Designing a minibinder against a Thermotogae plasmid stabilization protein

A loop lysine, met by a cluster of acidic binder side chains, was the most distinctive residue of this site on the plasmid stabilization protein from Thermotogae.

Target sequence: MSSWKTRFHPEALKEVERMDGQIKSLAKSKLKQISANPFVGIAVGNKHGIDLTGYYKAYFFKKKFRIVYSIDSDSRTIFVVSINKREDLLAYNNAFKRRQKGD

Starting 90-residue minibinder: DNATLEVTKLPGDQYSIEMTVNGNSVSSQVPGDKPDEDNVDELIDDLADEVREASPSQRERLAEQMAEAAGIGSDFLKRMFDEVWRRANQ

Computed backbone of the complex, before any changes:
Amino acid sequence: MSSWKTRFHPEALKEVERMDGQIKSLAKSKLKQISANPFVGIAVGNKHGIDLTGYYKAYFFKKKFRIVYSIDSDSRTIFVVSINKREDLLAYNNAFKRRQKGD
Amino acid sequence: DNATLEVTKLPGDQYSIEMTVNGNSVSSQVPGDKPDEDNVDELIDDLADEVREASPSQRERLAEQMAEAAGIGSDFLKRMFDEVWRRANQ
């Protein structure tokens, strides 16, 4: 069974690169888990007035961080759009700003 | 109806779970043998949040559906739904 390919929105890549080493390592470990089966994430819909239909969320570091990503089954690719501390709507707002055209 | 829980057994001892309350949906695929992960723990929180937003009659419907789904034979699903209710009542 092959892993899914992972791509990053440029801003999400910056978010990972700014993490301290321990948190960054946990983020990479969670991304590896998602690439093995991206459907272990939780589907994100229209919540809190933010429409992220077609997007998924996953958590790491005792749920203190949230990853938001989309799944392209045709190319077997995961597109990571945000990785942020788990605060009210931060990751969701960032993902909404960065979502792909045609979502 | 405005409150439904759907659970589907998938190959490889996996389960697809979808709960819809008043148009808000929470869904994920969970393995039947991994009781403690950050994603599963958050799924439990998200499901509990929807239960808290449900009316008394919707809660009765969801509780019945959870009990039926737990009878599919996964101890993990039973423990997960028990924890959903425990958190919803906090």

All structures and outcomes here came from computation, and none was measured by experiment.

That lysine, target Lys63, formed salt bridges with Asp41, Glu42 and Asp45 on the binder's first helix. The binder's third strand paired with the target backbone at Phe39 and Ala43, and both strand and helix rested against target Ile42. Below, residues belong to the binder unless marked as the target's.

1. Ser28Ala changed a third-strand serine that hydrogen-bonded to the backbone of target Val40 and Gly41 and lay against target Ile42. In silico, affinity declined sharply relative to the starting design. The binder could not be placed reliably on the target. Alanine lacks only the hydroxyl, so that group probably helped anchor the strand.

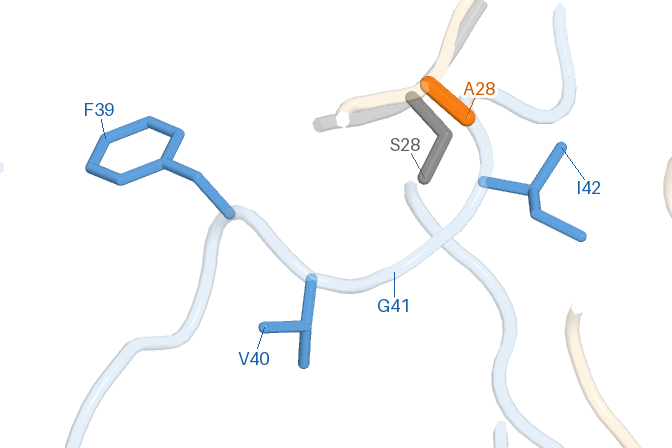
Ser28Ala beside target Val40, Gly41 and Ile42, with the old side chain gray, the new one orange and target residues blue. Each close-up shows one of several predicted models, with close polar atoms joined by dashes; the text follows the consensus of the predictions, so the two can differ.

2. Gln14Leu + Asn39Gln altered a second-strand residue that grazed target Asn37 and a first-helix residue that touched target Ala58 and bonded to the backbone of target Tyr59. Predicted binding improved, and this became the best design so far. Leu14 remained marginal, while Gln39 added a hydrogen bond to the backbone of target Val40. The longer amide may have bridged the site better, though neither mutation was tested alone.

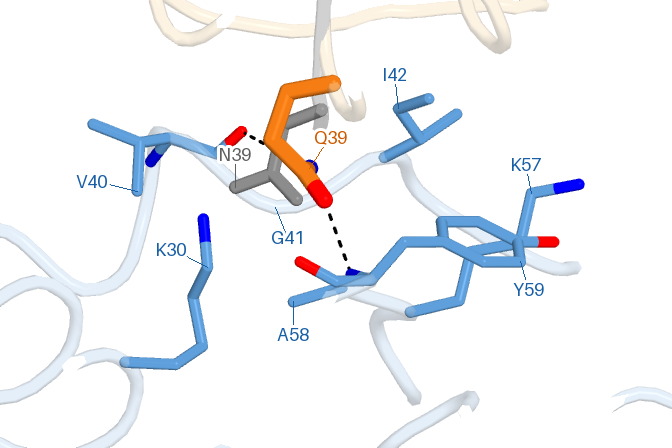
Asn39Gln with target Val40, Ala58 and Tyr59.

3. Ser28Asp + Asp36Tyr + Asp38Tyr replaced the strand serine, a loop aspartate paired with target Lys30, and a helix aspartate bonded to the backbone of target Lys62 and Lys63. Under these mutations, modelled binding was far worse. No dependable complex emerged. A charge at position 28 and the loss of acids facing lysines were both plausible causes.

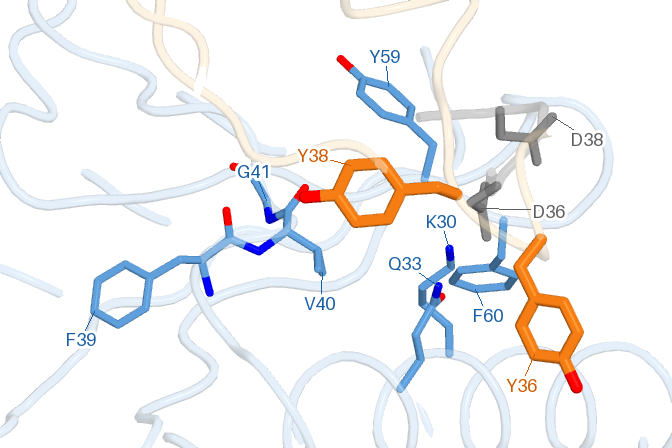
Asp38Tyr and Asp36Tyr, overlaid on the earlier design's pose, near target Lys30, Gln33, Tyr59 and Phe60.

4. Gln29Phe changed a third-strand residue that hydrogen-bonded to target Asn37 and met target Phe39 through packing and backbone pairing. Computed affinity fell far below that of the best design so far. The binder's position became uncertain, suggesting that a rigid ring could not stand in for the flexible, polar amide, even beside an aromatic partner.

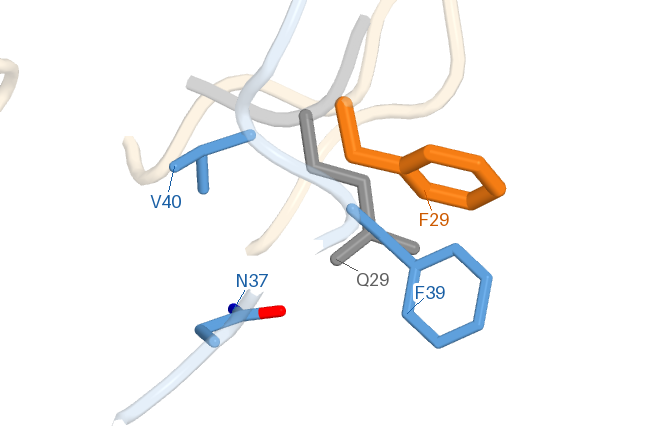
Gln29Phe with target Asn37, Phe39 and Val40.

5. Gln39Val + Asp46Tyr removed, from the first helix, the amide bonded to target Val40 and Tyr59 and an acid paired with target Lys57. Predicted binding was essentially unchanged, and the variant was not kept. Both new side chains lay against target Ile42, Tyr46 also reached target Val44, and Ser25 paired with the backbone of target Gly45. These gains may have offset the lost polar contacts.

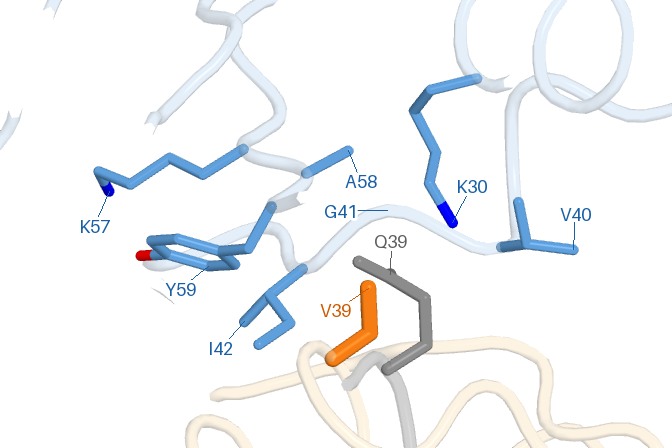
Gln39Val with target Val40, Ile42 and Tyr59.

6. Val26Phe + Asp36Gln enlarged a third-strand residue that brushed target Ile42 and neutralized the partner of target Lys30. With this pair, binding was predicted to be worse. Phe26 settled against target Ile42, but the binder shifted, gaining contacts around target Gly45 to His48 and losing those of Ser28. Either the added bulk or the missing salt bridge could have moved it.

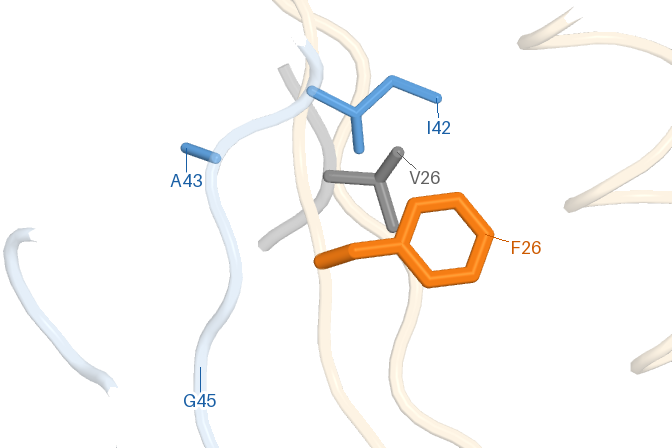
Val26Phe with target Ile42, Ala43 and Gly45.

7. Tyr15Phe + Glu50Asp + Glu60Arg changed residues in the second strand, first helix and second helix, none in consistent contact with the target. In silico, affinity was on par with the best design so far, which was retained. Asp50 formed a salt bridge with target Lys47, perhaps worth little because water competes for exposed charges.

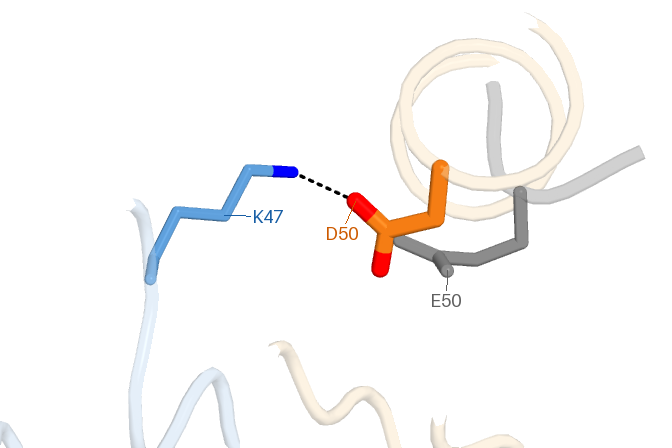
Glu50Asp with target Lys47.

8. Gln29Thr + Asp41Thr + Glu42Val replaced the glutamine at target Asn37 and Phe39, along with acids paired with target Lys63. Glu42 had also bridged to target Lys57 and Arg86 and rested on target Ile42 and Tyr59. Modelled binding was severely impaired. The binder moved, none of the new residues held a contact, and Ser28 lost its grip. Weakening strand and helix together probably dislodged the interface.

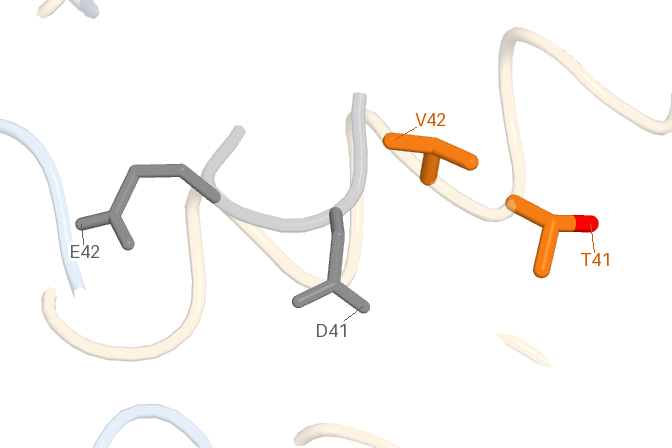
Glu42Val and Asp41Thr, with the old binder overlaid on the new pose and no target residue near enough to draw.

9. Tyr15Phe + Glu50Asp + Ile72Gln combined two earlier mutations with another in the second helix, all at positions without lasting target contact. Under this combination, predicted binding was better, giving a new best design so far. The new residues made no stable contacts either, so the interface did not explain the gain. Comparison with variant 7 pointed to adding Ile72Gln or omitting Glu60Arg.

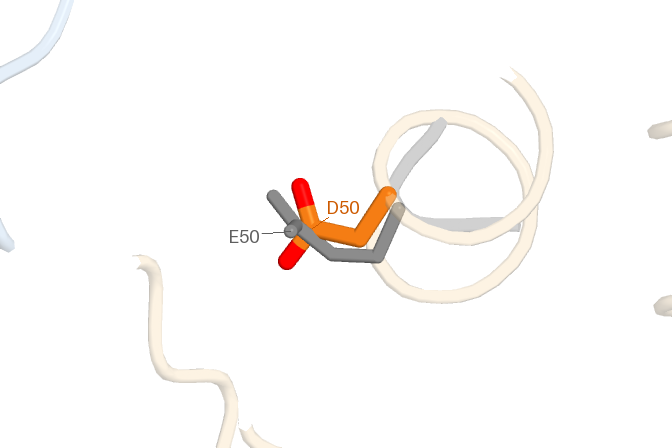
Glu50Asp, with no target residue near enough to draw.

10. Ser28Thr + Asp49Ala changed the serine bonded to target Val40 and Gly41 and a first-helix acid with no regular partner. Computed affinity roughly matched the best design so far, and neither mutation was carried forward. Thr28 reproduced the serine's contacts, although Leu43 came away from target Ile42. Set against the alanine result, this suggested that position 28 needed a small side chain with a hydroxyl.

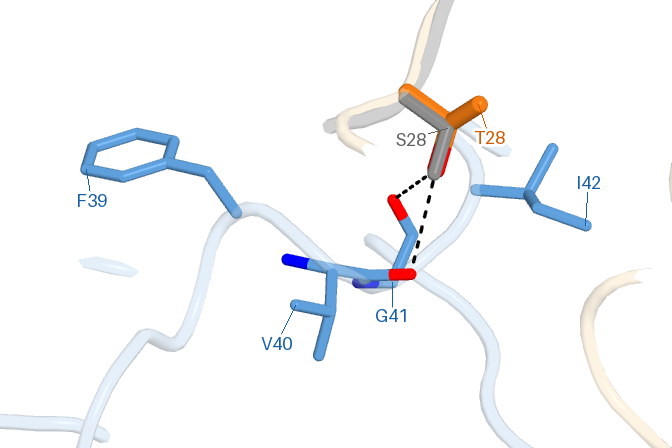
Ser28Thr with target Val40, Gly41 and Ile42.

11. Gln39Tyr + Leu43Ile + Asp46Glu altered the helix's backbone-binding amide, a leucine against target Ile42 and an acid paired with target Lys57. Predicted binding was greatly impaired. No trustworthy arrangement of the complex was found. The bulky tyrosine was the likeliest cause, but the two conservative mutations could not be cleared.

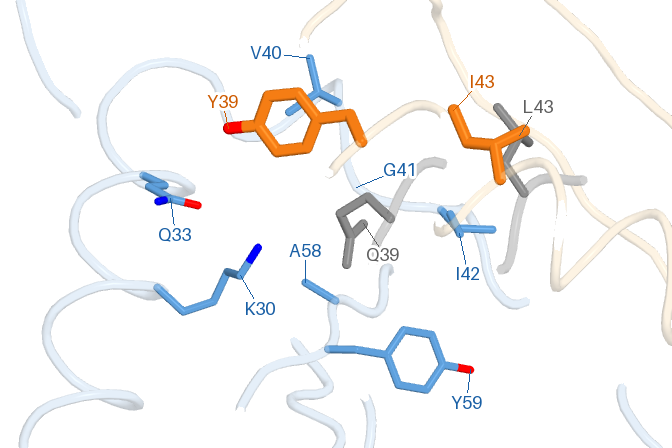
Gln39Tyr and Leu43Ile with target Val40, Ile42, Ala58 and Tyr59.

12. Gln29Asn + Glu42Ile shortened the amide that reached target Asn37 and removed the acid linking target Lys57, Lys63 and Arg86. With these mutations, modelled binding was much worse. Asn29 still met target Phe39, and Ile42 of the binder kept the glutamate's packing, but their side-chain polar bonds were gone, as was the bridge from Asp45 to target Lys63. Packing alone apparently did not suffice.

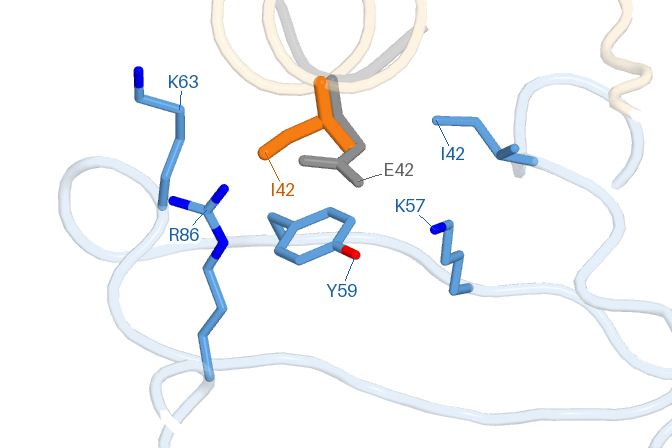
Glu42Ile with target Ile42, Lys57, Tyr59, Lys63 and Arg86.

13. Ser28Thr + Gln29Tyr changed the neighbouring strand residues that held target Asn37 and Phe39 to Ile42. In silico, affinity dropped steeply relative to the best design so far. The binder had no well-defined placement. Since threonine had been tolerated in variant 10, the tyrosine was probably responsible, echoing phenylalanine at position 29.

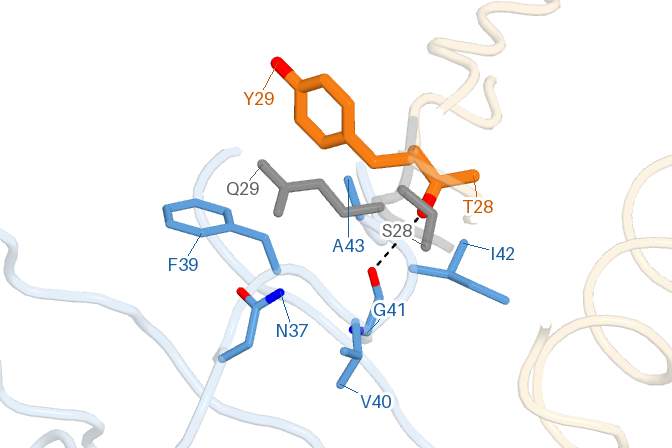
Ser28Thr and Gln29Tyr with target Asn37, Phe39, Val40 and Gly41.

14. Gln39Lys + Glu42Tyr replaced the amide bonded to target Val40 and Tyr59 and the glutamate among the target's basic residues. Binding, as computed, was heavily impaired. The binder shifted, Lys39 only skimmed target Phe39 to Ile42, and Ser27 and Ser28 lost their hydrogen bonds, although Tyr42 bonded to target Lys30 and Tyr59. Adding positive charge while removing negative charge likely suited this basic surface poorly.

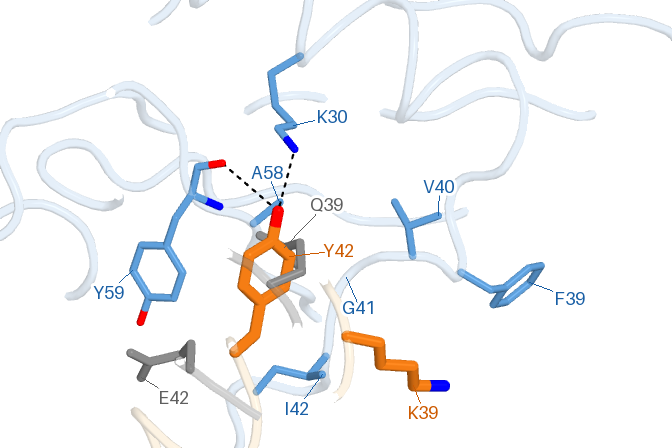
Glu42Tyr and Gln39Lys with target Lys30, Ile42, Ala58 and Tyr59.

15. Glu6Thr + Leu14Gln + Asp49Glu changed acids in the first strand and first helix that lacked regular partners, and reverted the leucine grazing target Asn37. Under these mutations, predicted binding was far worse. Gln14 still grazed that asparagine, Glu49 brushed target Lys47 and His48, and Gln29 lost its bond to target Asn37. Leu14 may have supported that bond, but such small contact changes hardly explained so large a loss.

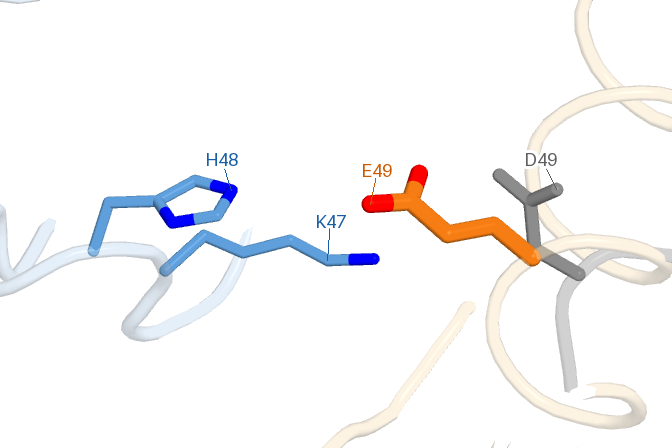
Asp49Glu with target Lys47 and His48.

16. Ser28Tyr + Gln39Trp + Leu43Tyr placed aromatic rings at positions that contacted target Val40 to Ile42. Modelled affinity declined greatly from the best design so far. All three rings found contacts, with Trp39 reaching target Lys30 and Ile34, but the binder was displaced and Gln29 left target Asn37 and Phe39. The rings were probably too large for the original fit.

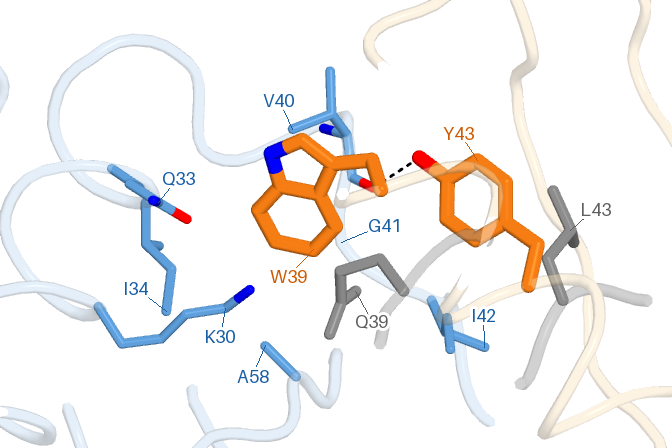
Gln39Trp and Leu43Tyr with target Lys30, Ile34, Val40 and Ile42.

17. Asp46Val removed a first-helix salt bridge to target Lys57. Predicted binding improved, and the mutation was kept. Val46 only lightly touched target Val44 and Lys47. Asp38 gained contacts with target Phe60 and Phe61, and Gln39 bonded to the backbone of target Lys57, while Glu42 lost its polar bonds to target Lys57 and Tyr59. The benefit may therefore have been indirect, with a small nonpolar residue letting the helix settle differently.

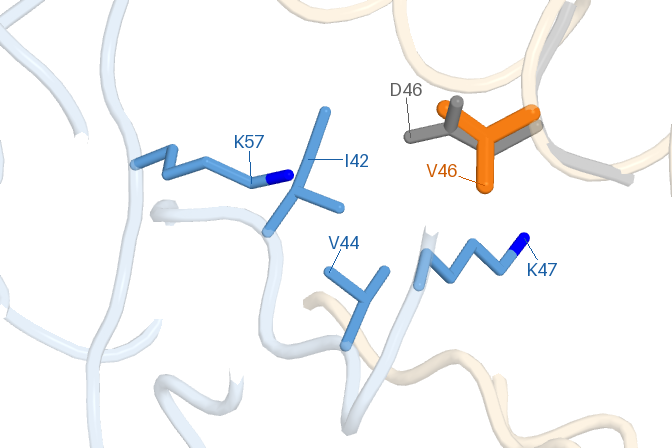
Asp46Val with target Ile42, Val44, Lys47 and Lys57.

Variant 17 was the best design overall, carrying Gln14Leu + Tyr15Phe + Asn39Gln + Asp46Val + Glu50Asp + Ile72Gln. Its interface was modelled with confidence, and its predicted binding was far better than that of the starting design.

Final sequence: DNATLEVTKLPGDLFSIEMTVNGNSVSSQVPGDKPDEDQVDELIDVLADDVREASPSQRERLAEQMAEAAGQGSDFLKRMFDEVWRRANQ

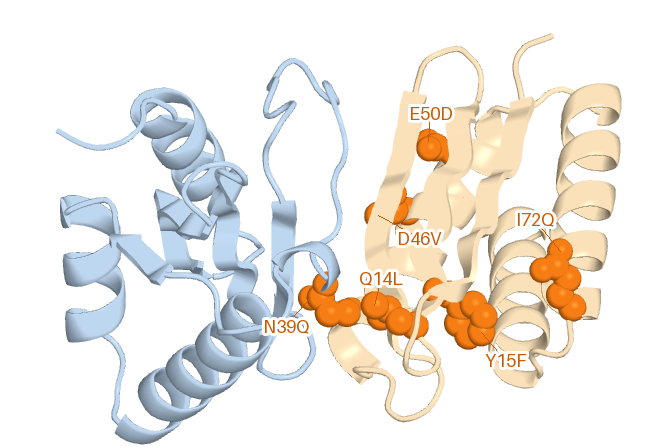
The final complex, with the target pale blue, the binder pale orange and side chains that differ from the start as orange spheres.

The predictions favored a strand and a helix that met over target Ile42. On the strand, they favored backbone pairing through positions 27 and 29, serine or threonine at 28 for the backbone of target Val40 and Gly41, and glutamine at 29 to reach target Asn37. On the helix, they favored glutamine at 39 for the target's backbone, leucine at 43 against target Ile42, and acids at 38, 41, 42 and 45 around target Lys63, with Glu42 also reaching target Arg86. Support for these helix positions came from contacts and combined mutations, whereas the preference for valine over aspartate at 46 was isolated, so not every salt bridge was worth keeping. The predictions disfavored losing the small hydroxyl side chain at 28, aromatic rings at 29, and combinations that put a ring or a positive charge at 39 or removed the acid at 42.